# Reading a nanobody interface on a DUF6881 protein, edit by edit

A tryptophan on one of the target's strands stood out at this site, because all three CDRs of the starting nanobody touched it. The target was a DUF6881 domain-containing protein from Actinomycetes, possibly just one domain of it.

Target sequence: MTTRYYQRVRWLHDDPDDPVLLWAEVVDGWEVRKVDEFVDGHLVWADGEKESESTVLGTAPVPAPEEIAQKPQFLIKLVDRETFERVWQRALASGK

Starting nanobody: QVQLVETGGGLVQPGGSLRLSCTASGYTFIDYFMNWVRQAPGKGLEWLSGISRSGRITYYVDSVKGRFTISRDNAKNTLYLQMNSLQPDDTAVYFCARDAGNSPLFGLGYWGQGTQVTVSS

Here is the predicted structure of the unmutated complex.
Amino acid sequence: MTTRYYQRVRWLHDDPDDPVLLWAEVVDGWEVRKVDEFVDGHLVWADGEKESESTVLGTAPVPAPEEIAQKPQFLIKLVDRETFERVWQRALASGK
Amino acid sequence: QVQLVETGGGLVQPGGSLRLSCTASGYTFIDYFMNWVRQAPGKGLEWLSGISRSGRITYYVDSVKGRFTISRDNAKNTLYLQMNSLQPDDTAVYFCARDAGNSPLFGLGYWGQGTQVTVSS
């Protein structure tokens, strides 16, 4: 049985050089697409074949949403496919 | 072939200081969060500190806050741990470790062979 979900993790910090929103498509516990969103609005992205800039997919399973929710620096929300796809298309369009 | 090589361990007296270095190769150092962990004799691994790609966001376990400072020099592919006010309970093998991804969400993916720190009169 294949499991697939989409998440948005808000990462609480004050450094503009690190992303503030971590978007991911997770399949069977693995990150298969990601978009990192920065405070100035720029986006970087990766899938298993291509990436913008130096961003890469994780090489370990994504922690369960419940585990992420326990960490005070993160605010997690599961999102639907349509929401993730809009962000993904924005990232592809802006990654030039 | 990710390689992490720790140096700078040694024997110090209580209250002393040491600076550990970790030289990284085999990957693009600036793309990853880095960490220090330690293993005391007969104990499991204890995460101590982590640092973001830019070096501006740092995290510490409570027992080392105020005494240890993590830093990185991205031009030299080197991670540092400045350890002050060392006590016998800090005796351990210290490991440099890289996260498994480009964000702090993932656990540790790689670590080196470690460097021994011994705090003893």
């Amino acid at each position: 049985m294949t499991t697939r979900y989409y998440q948005r993790v808000r990462w609480l910090h004050d450094d503009p050089d690190d992303p503030v929103l971590l978007w991911a498509e997770v399949v069977d516990g693995w990150e298969v697409r990601k978009v990192d969103e920065f405070v100035d609005g720029h986006l970087v992205w990766a899938d298993g074949e291509k990436e913008s800039e130096s961003t890469v997919l994780g090489t370990a399973p994504v922690p369960a949403p419940e585990e992420i929710a326990q960490k005070p620096q993160f605010l997690i929300k599961l999102v639907d496919r349509e929401t993730f796809e809009r962000v993904w298309q924005r990232a592809l369009a802006s990654g030039k | 072939q990710v390689q992490l090589v720790e140096t700078g361990g040694g024997l110090v007296q209580p209250g002393g200081s040491l600076r550990l270095s970790c030289t990284a190769s085999g990957y693009t150092f600036i793309d990853y969060f880095m960490n220090w962990v330690r293993q005391a004799p007969g104990k499991g691994l204890e995460w101590l500190s982590g640092i973001s790609r830019s070096g501006r966001i740092t995290y510490y376990v409570d027992s080392v806050k105020g005494r240890f400072t993590i830093s990185r020099d991205n031009a030299k592919n080197t991670l540092y741990l400045q350890m002050n006010s060392l006590q016998p309970d800090d005796t351990a093998v210290y490991f440099c470790a890289r996260d498994a991804g480009n964000s702090p969400l993932f656990g540790l993916g790689y670590w080196g062979q470690g460097t021994q720190v011994t705090v003893s009169s």

All structures and binding outcomes here were computed, and none was measured. Numbering runs sequentially along each chain, without an antibody scheme.

That tryptophan, target W11, lay between an acidic loop (D15, D17, D18) and a hydrophobic patch (V9, L22, I68, F74). Each variant was compared with the baseline, the best design up to that point, and edits were carried forward only where stated.

## 1. S103W

Binder S103 in CDR3 only grazed target L22. Relative to the baseline, S103W was predicted to be detrimental to binding. No reliable pose emerged, so contacts could not explain the result, though tryptophan may have been too bulky here.

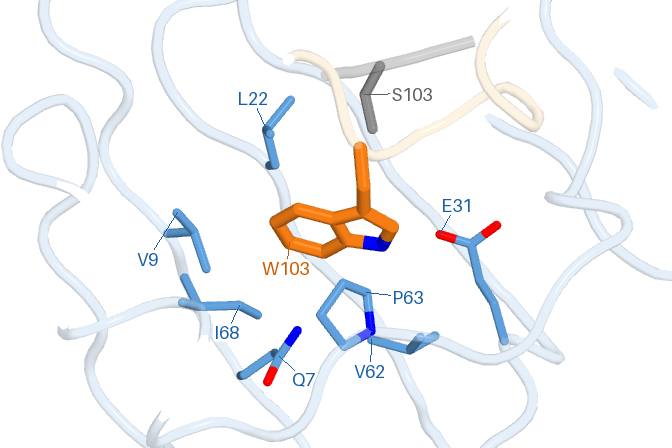
S103W near target V9, L22 and I68, with the old side chain gray, the new one orange and target residues blue. In every panel, a dashed line is a polar contact in that particular model; a bond that most other predictions lack is treated as absent in the text.

## 2. F106W

Binder F106 in CDR3 lay against target E31, G58, A60, P61 and V62. It seemed that F106W left predicted affinity much higher, and the edit was kept.

The tryptophan retained most of that packing, traded target P61 for P63, and hydrogen-bonded to the backbone of target A60. Elsewhere, binder R98 bonded to target T59 and binder N102 to target D36. The indole probably suited this loop by offering both a broad face and an NH donor, which phenylalanine lacks.

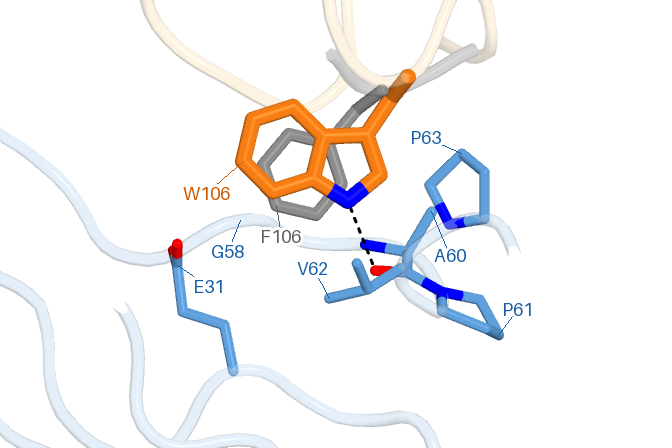
F106W beside target E31, G58, A60, V62 and P63.

## 3. D31V

Binder D31 in CDR1 rested on target V56. Under D31V, modelled binding was better, and this became the baseline.

Valine touched target T55 as well as V56. Binder T28 and I30 settled against target E53, and binder Y32 bonded to target E51, although binder R53 lost its salt bridge to target D18. Removing a negative charge near two glutamates plausibly helped.

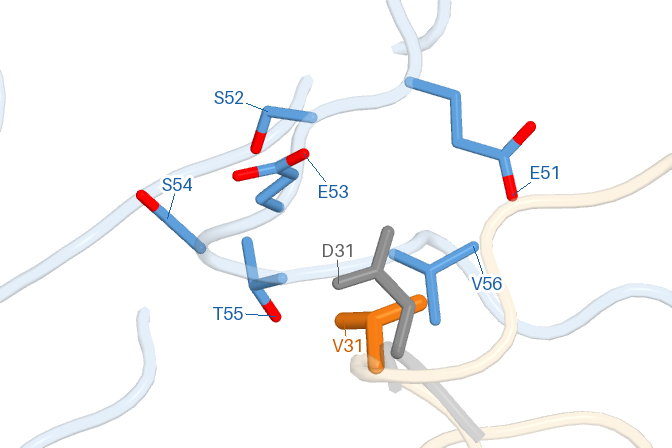
D31V beside the target loop from E51 to V56.

## 4. V31K

V31K put lysine in place of the valine touching target T55 and V56. No net effect on predicted binding followed, so valine stayed.

Lysine touched only target V56. The neighboring CDR1 contacts with target E51 and E53 disappeared, while binder R53 regained its salt bridge. The tie suggested that being rid of aspartate mattered more than having valine itself.

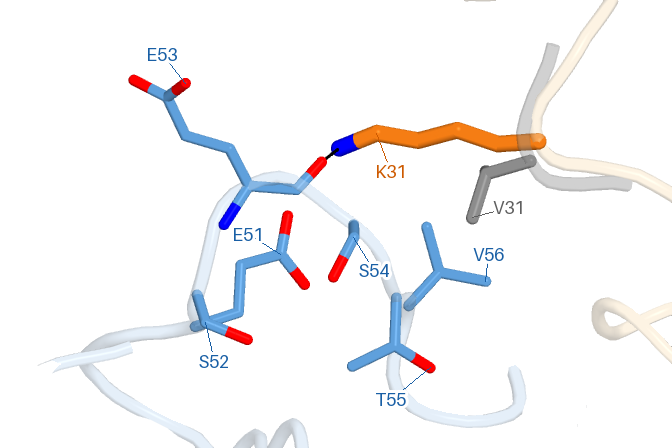
V31K with target E53, T55 and V56.

## 5. T28L

Binder T28 in CDR1 sat against target E51 and E53. T28L was expected to weaken binding relative to the baseline. Leucine found no lasting contact, and binder I30 and Y32 lost their hold on those glutamates. A greasy side chain was probably a poor match for this acidic edge.

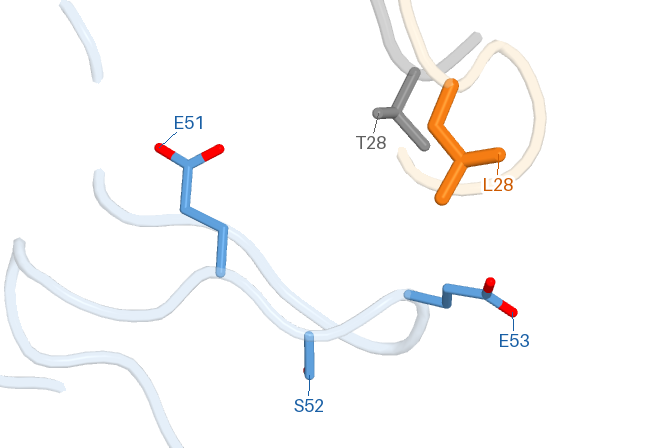
T28L near target E51, S52 and E53.

## 6. P104M

Binder P104 in CDR3 nestled against target W11 and F74. P104M appeared to leave computed affinity far lower. Methionine kept target F74 and made a backbone hydrogen bond to target K71, but no longer reached W11. A flexible chain apparently could not replace the compact ring against both aromatics.

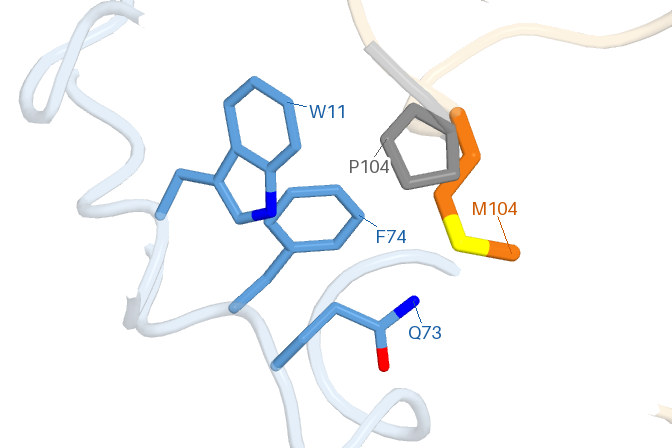
P104M with target W11, Q73 and F74.

## 7. R53F

Binder R53 in CDR2 hydrogen-bonded to the backbone of target E53 and S54. With R53F, predicted binding was much worse. Phenylalanine bonded only through its own backbone, to target D18, and CDR1 lost its packing on target E53. The likely cost was the loss of arginine's donors, which had tethered that target loop.

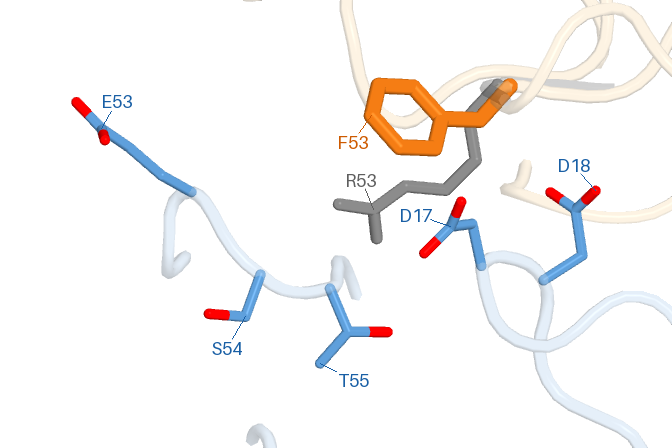
R53F among target D17, D18, E53 and S54.

## 8. G109D

G109D changed a CDR3 glycine that had no persistent contact with the target. What followed was a predicted enhancement of binding, and the edit joined the baseline.

Aspartate hydrogen-bonded to target T59, which binder R98 and A100 also engaged. It probably helped by adding a polar contact without displacing another.

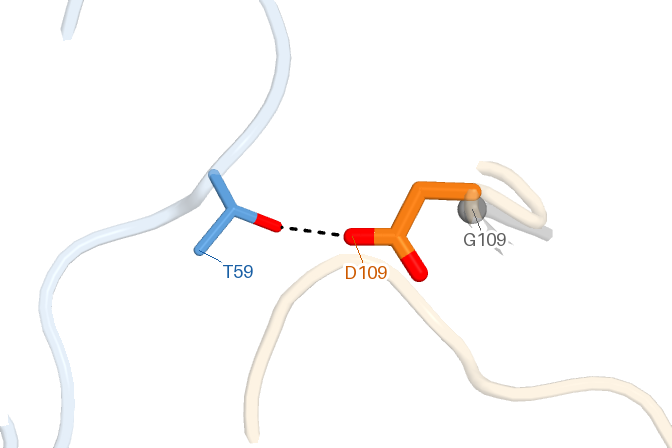
G109D beside target T59.

## 9. P104I

P104I replaced the binder proline lying on target W11 and F74. The edit was predicted to be strongly detrimental to binding. Isoleucine held no steady contact, and binder S52 also came off target W11. Together with the methionine result, this suggested that proline's shape and backbone restraint mattered more than hydrophobicity alone.

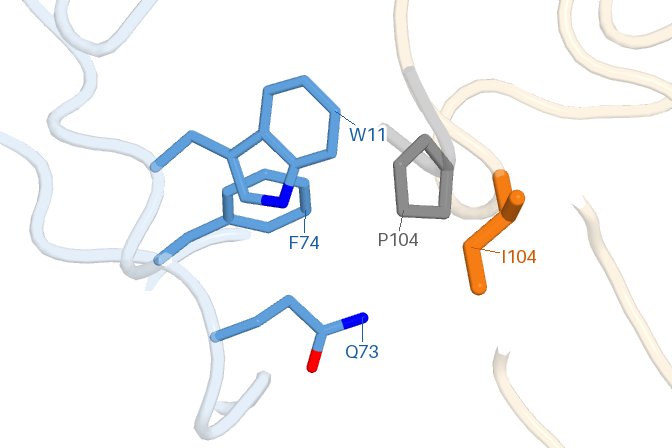
P104I with target W11, Q73 and F74.

## 10. S103L

In this baseline, binder S103 leaned on target W11. S103L seemed to leave modelled affinity much lower.

Leucine reached target V9, L22 and I68 instead, while binder S52 lost target W11 and binder V31 lost target V56. Filling the hydrophobic patch apparently did not repay the disturbance to the other loops.

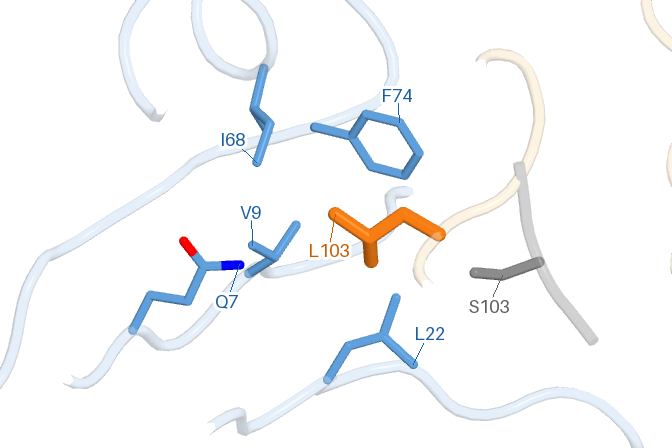
S103L near target V9, L22 and I68, with the old binder laid onto the new pose.

## 11. L105F

Binder L105 in CDR3 packed against target I68 and F74, and its backbone bonded to target K71. Under L105F, computed binding was far worse. Phenylalanine lay against target K71 and Q73 instead, and binder W106 lost its packing on target E31 and G58. The rigid ring probably did not fit where leucine had.

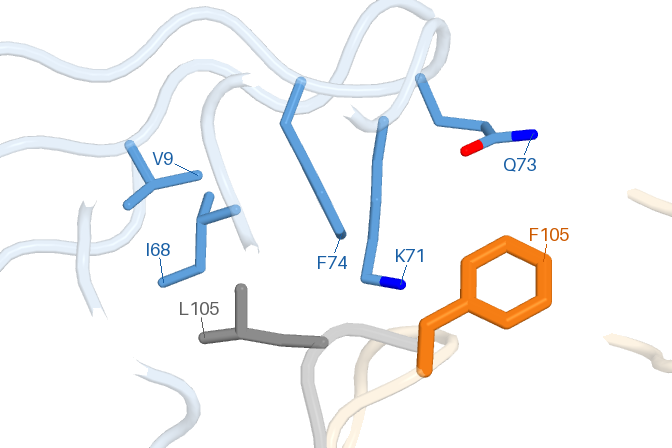
L105F among target I68, K71, Q73 and F74.

## 12. T28Q

T28Q altered a threonine that now touched target E53 and bonded to target E51 through both backbone and side chain. The predicted consequence was impaired binding. Glutamine merely brushed target E53. Since leucine had also fared worse, the position seemed to need a side chain that was short as well as polar.

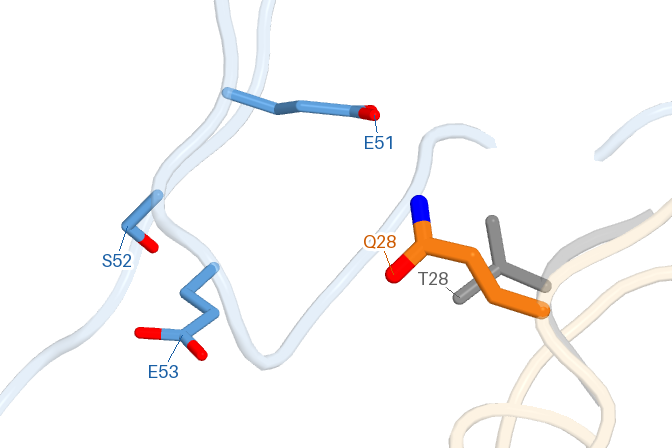
T28Q near target E51, S52 and E53.

## 13. N102Y

Binder N102 in CDR3 hydrogen-bonded to target K34, D36 and T55. N102Y was expected to harm binding severely. Tyrosine pressed against target P19, D36, S54 and T55 but made none of those bonds. Added surface was probably a poor trade for a small amide able to both donate and accept.

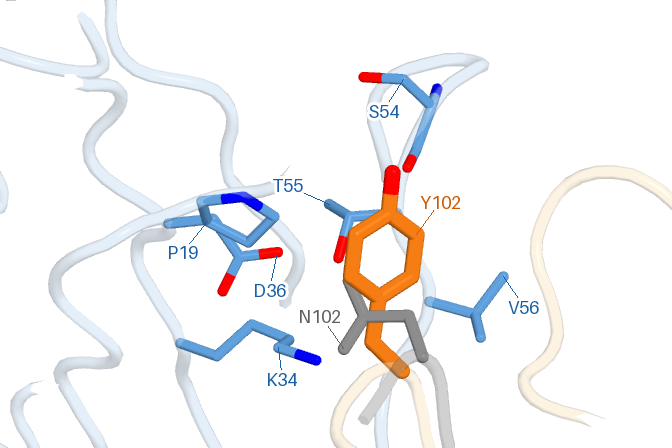
N102Y among target P19, K34, D36 and T55.

## 14. A100Y

Binder A100 in CDR3 touched target T59 and A60, with its backbone hydrogen-bonded to T59. It appeared that A100Y left predicted affinity far lower. Tyrosine covered target G58, T59 and A60, but the hydrogen bonds were gone. Its bulk likely held the two backbones apart.

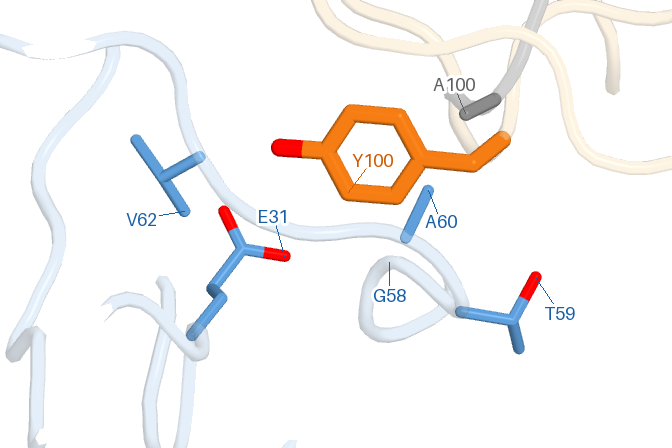
A100Y beside target G58, T59 and A60.

## 15. S52R

Binder S52 in CDR2 touched target W11 and bonded to target D18. With S52R, modelled binding was much worse. The variant could not be placed with confidence, so the reason remained uncertain. Arginine may have lacked room, however attractive the nearby acidic loop.

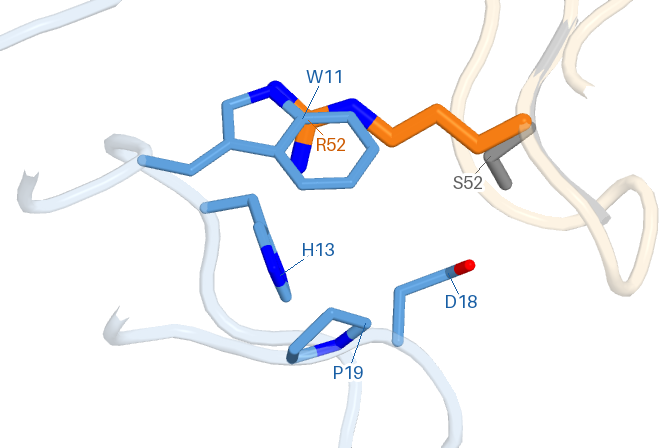
S52R near target W11, H13 and D18, with the variant laid onto the earlier design's pose.

## 16. Y27L

Y27L changed a CDR1 tyrosine that only skimmed target E51. No net change in binding was predicted, and tyrosine stayed. Leucine made no stable contact, suggesting that neither side chain contributed much to the interface.

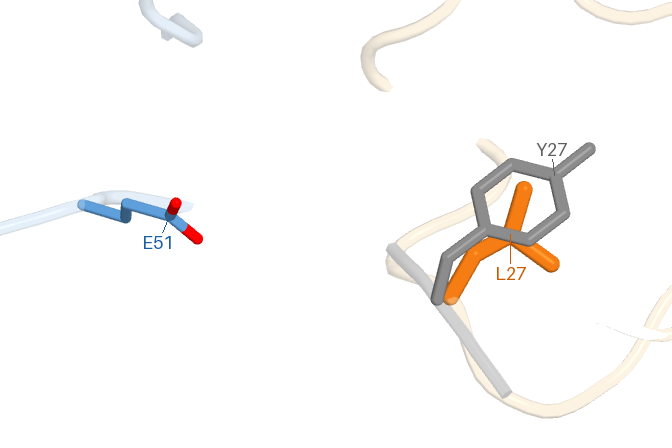
Y27L near target E51.

## 17. F33P

Binder F33 in CDR1 rested against target W11. Relative to the baseline, F33P was predicted to be highly detrimental. Proline did not engage the target, and binder S52 lost both target W11 and D18. Removing the aromatic ring probably hurt, and proline may also have distorted the backbone.

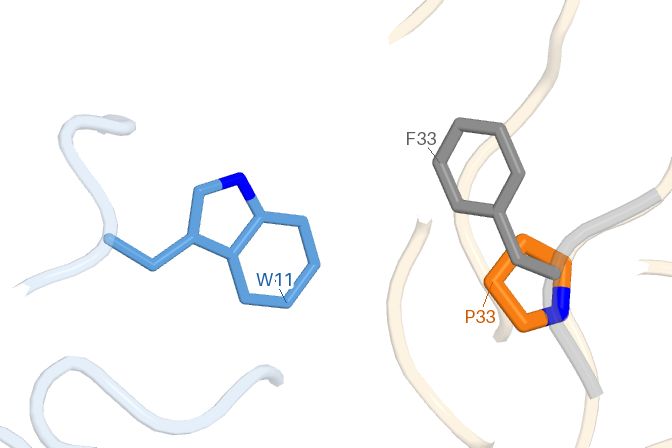
F33P beside target W11.

## 18. S103P

S103P replaced the binder serine adjoining target W11. It seemed to leave computed affinity much lower.

The pose shifted, with proline meeting target P63, I68 and F74, and binder A100 losing a backbone bond to target T59. Tryptophan, leucine and proline had all done worse than serine, suggesting that the loop needed a small, polar, unconstrained residue here.

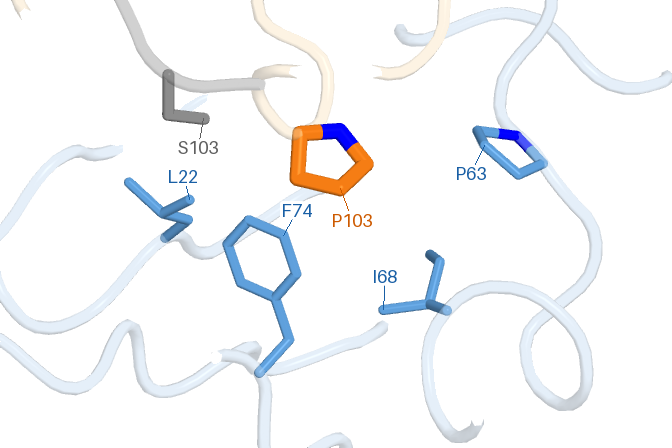
S103P near target P63, I68 and F74, with the old binder laid onto the new pose.

## What the target wants from a binder

The best design in the series was D31V/F106W/G109D, which had a confidently modelled interface and was predicted to bind far better than the start.

Final sequence: QVQLVETGGGLVQPGGSLRLSCTASGYTFIVYFMNWVRQAPGKGLEWLSGISRSGRITYYVDSVKGRFTISRDNAKNTLYLQMNSLQPDDTAVYFCARDAGNSPLWGLDYWGQGTQVTVSS

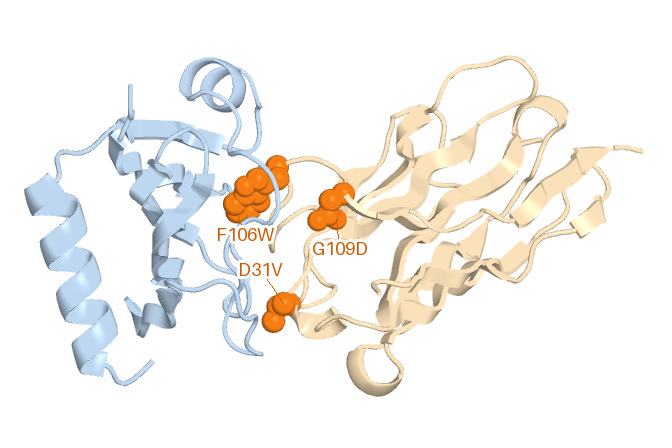
The whole final complex, with the target pale blue, the binder pale orange and the side chains that differ from the start as orange spheres.

The predictions favored a close fit around target W11, supplied by the binder's aromatic F33, small S52 and S103, and rigid P104. Next to these, they favored leucine at binder 105 against target I68 and F74.

Along target G58 to A60, they favored packing combined with hydrogen bonds: tryptophan at binder 106, aspartate at 109, and a small alanine at 100 that let the backbones meet. The binder's other polar anchors were T28, R53 and N102. Binder R56 and I57 also engaged the target's aspartate-rich loop, but were never varied.

Binder 31 did equally well with valine or lysine, and 27 tolerated leucine. The predictions argued against aspartate at 31, against bulk at 52, 100 and 103, and against exchanging a hydrogen-bonding side chain for extra hydrophobic surface.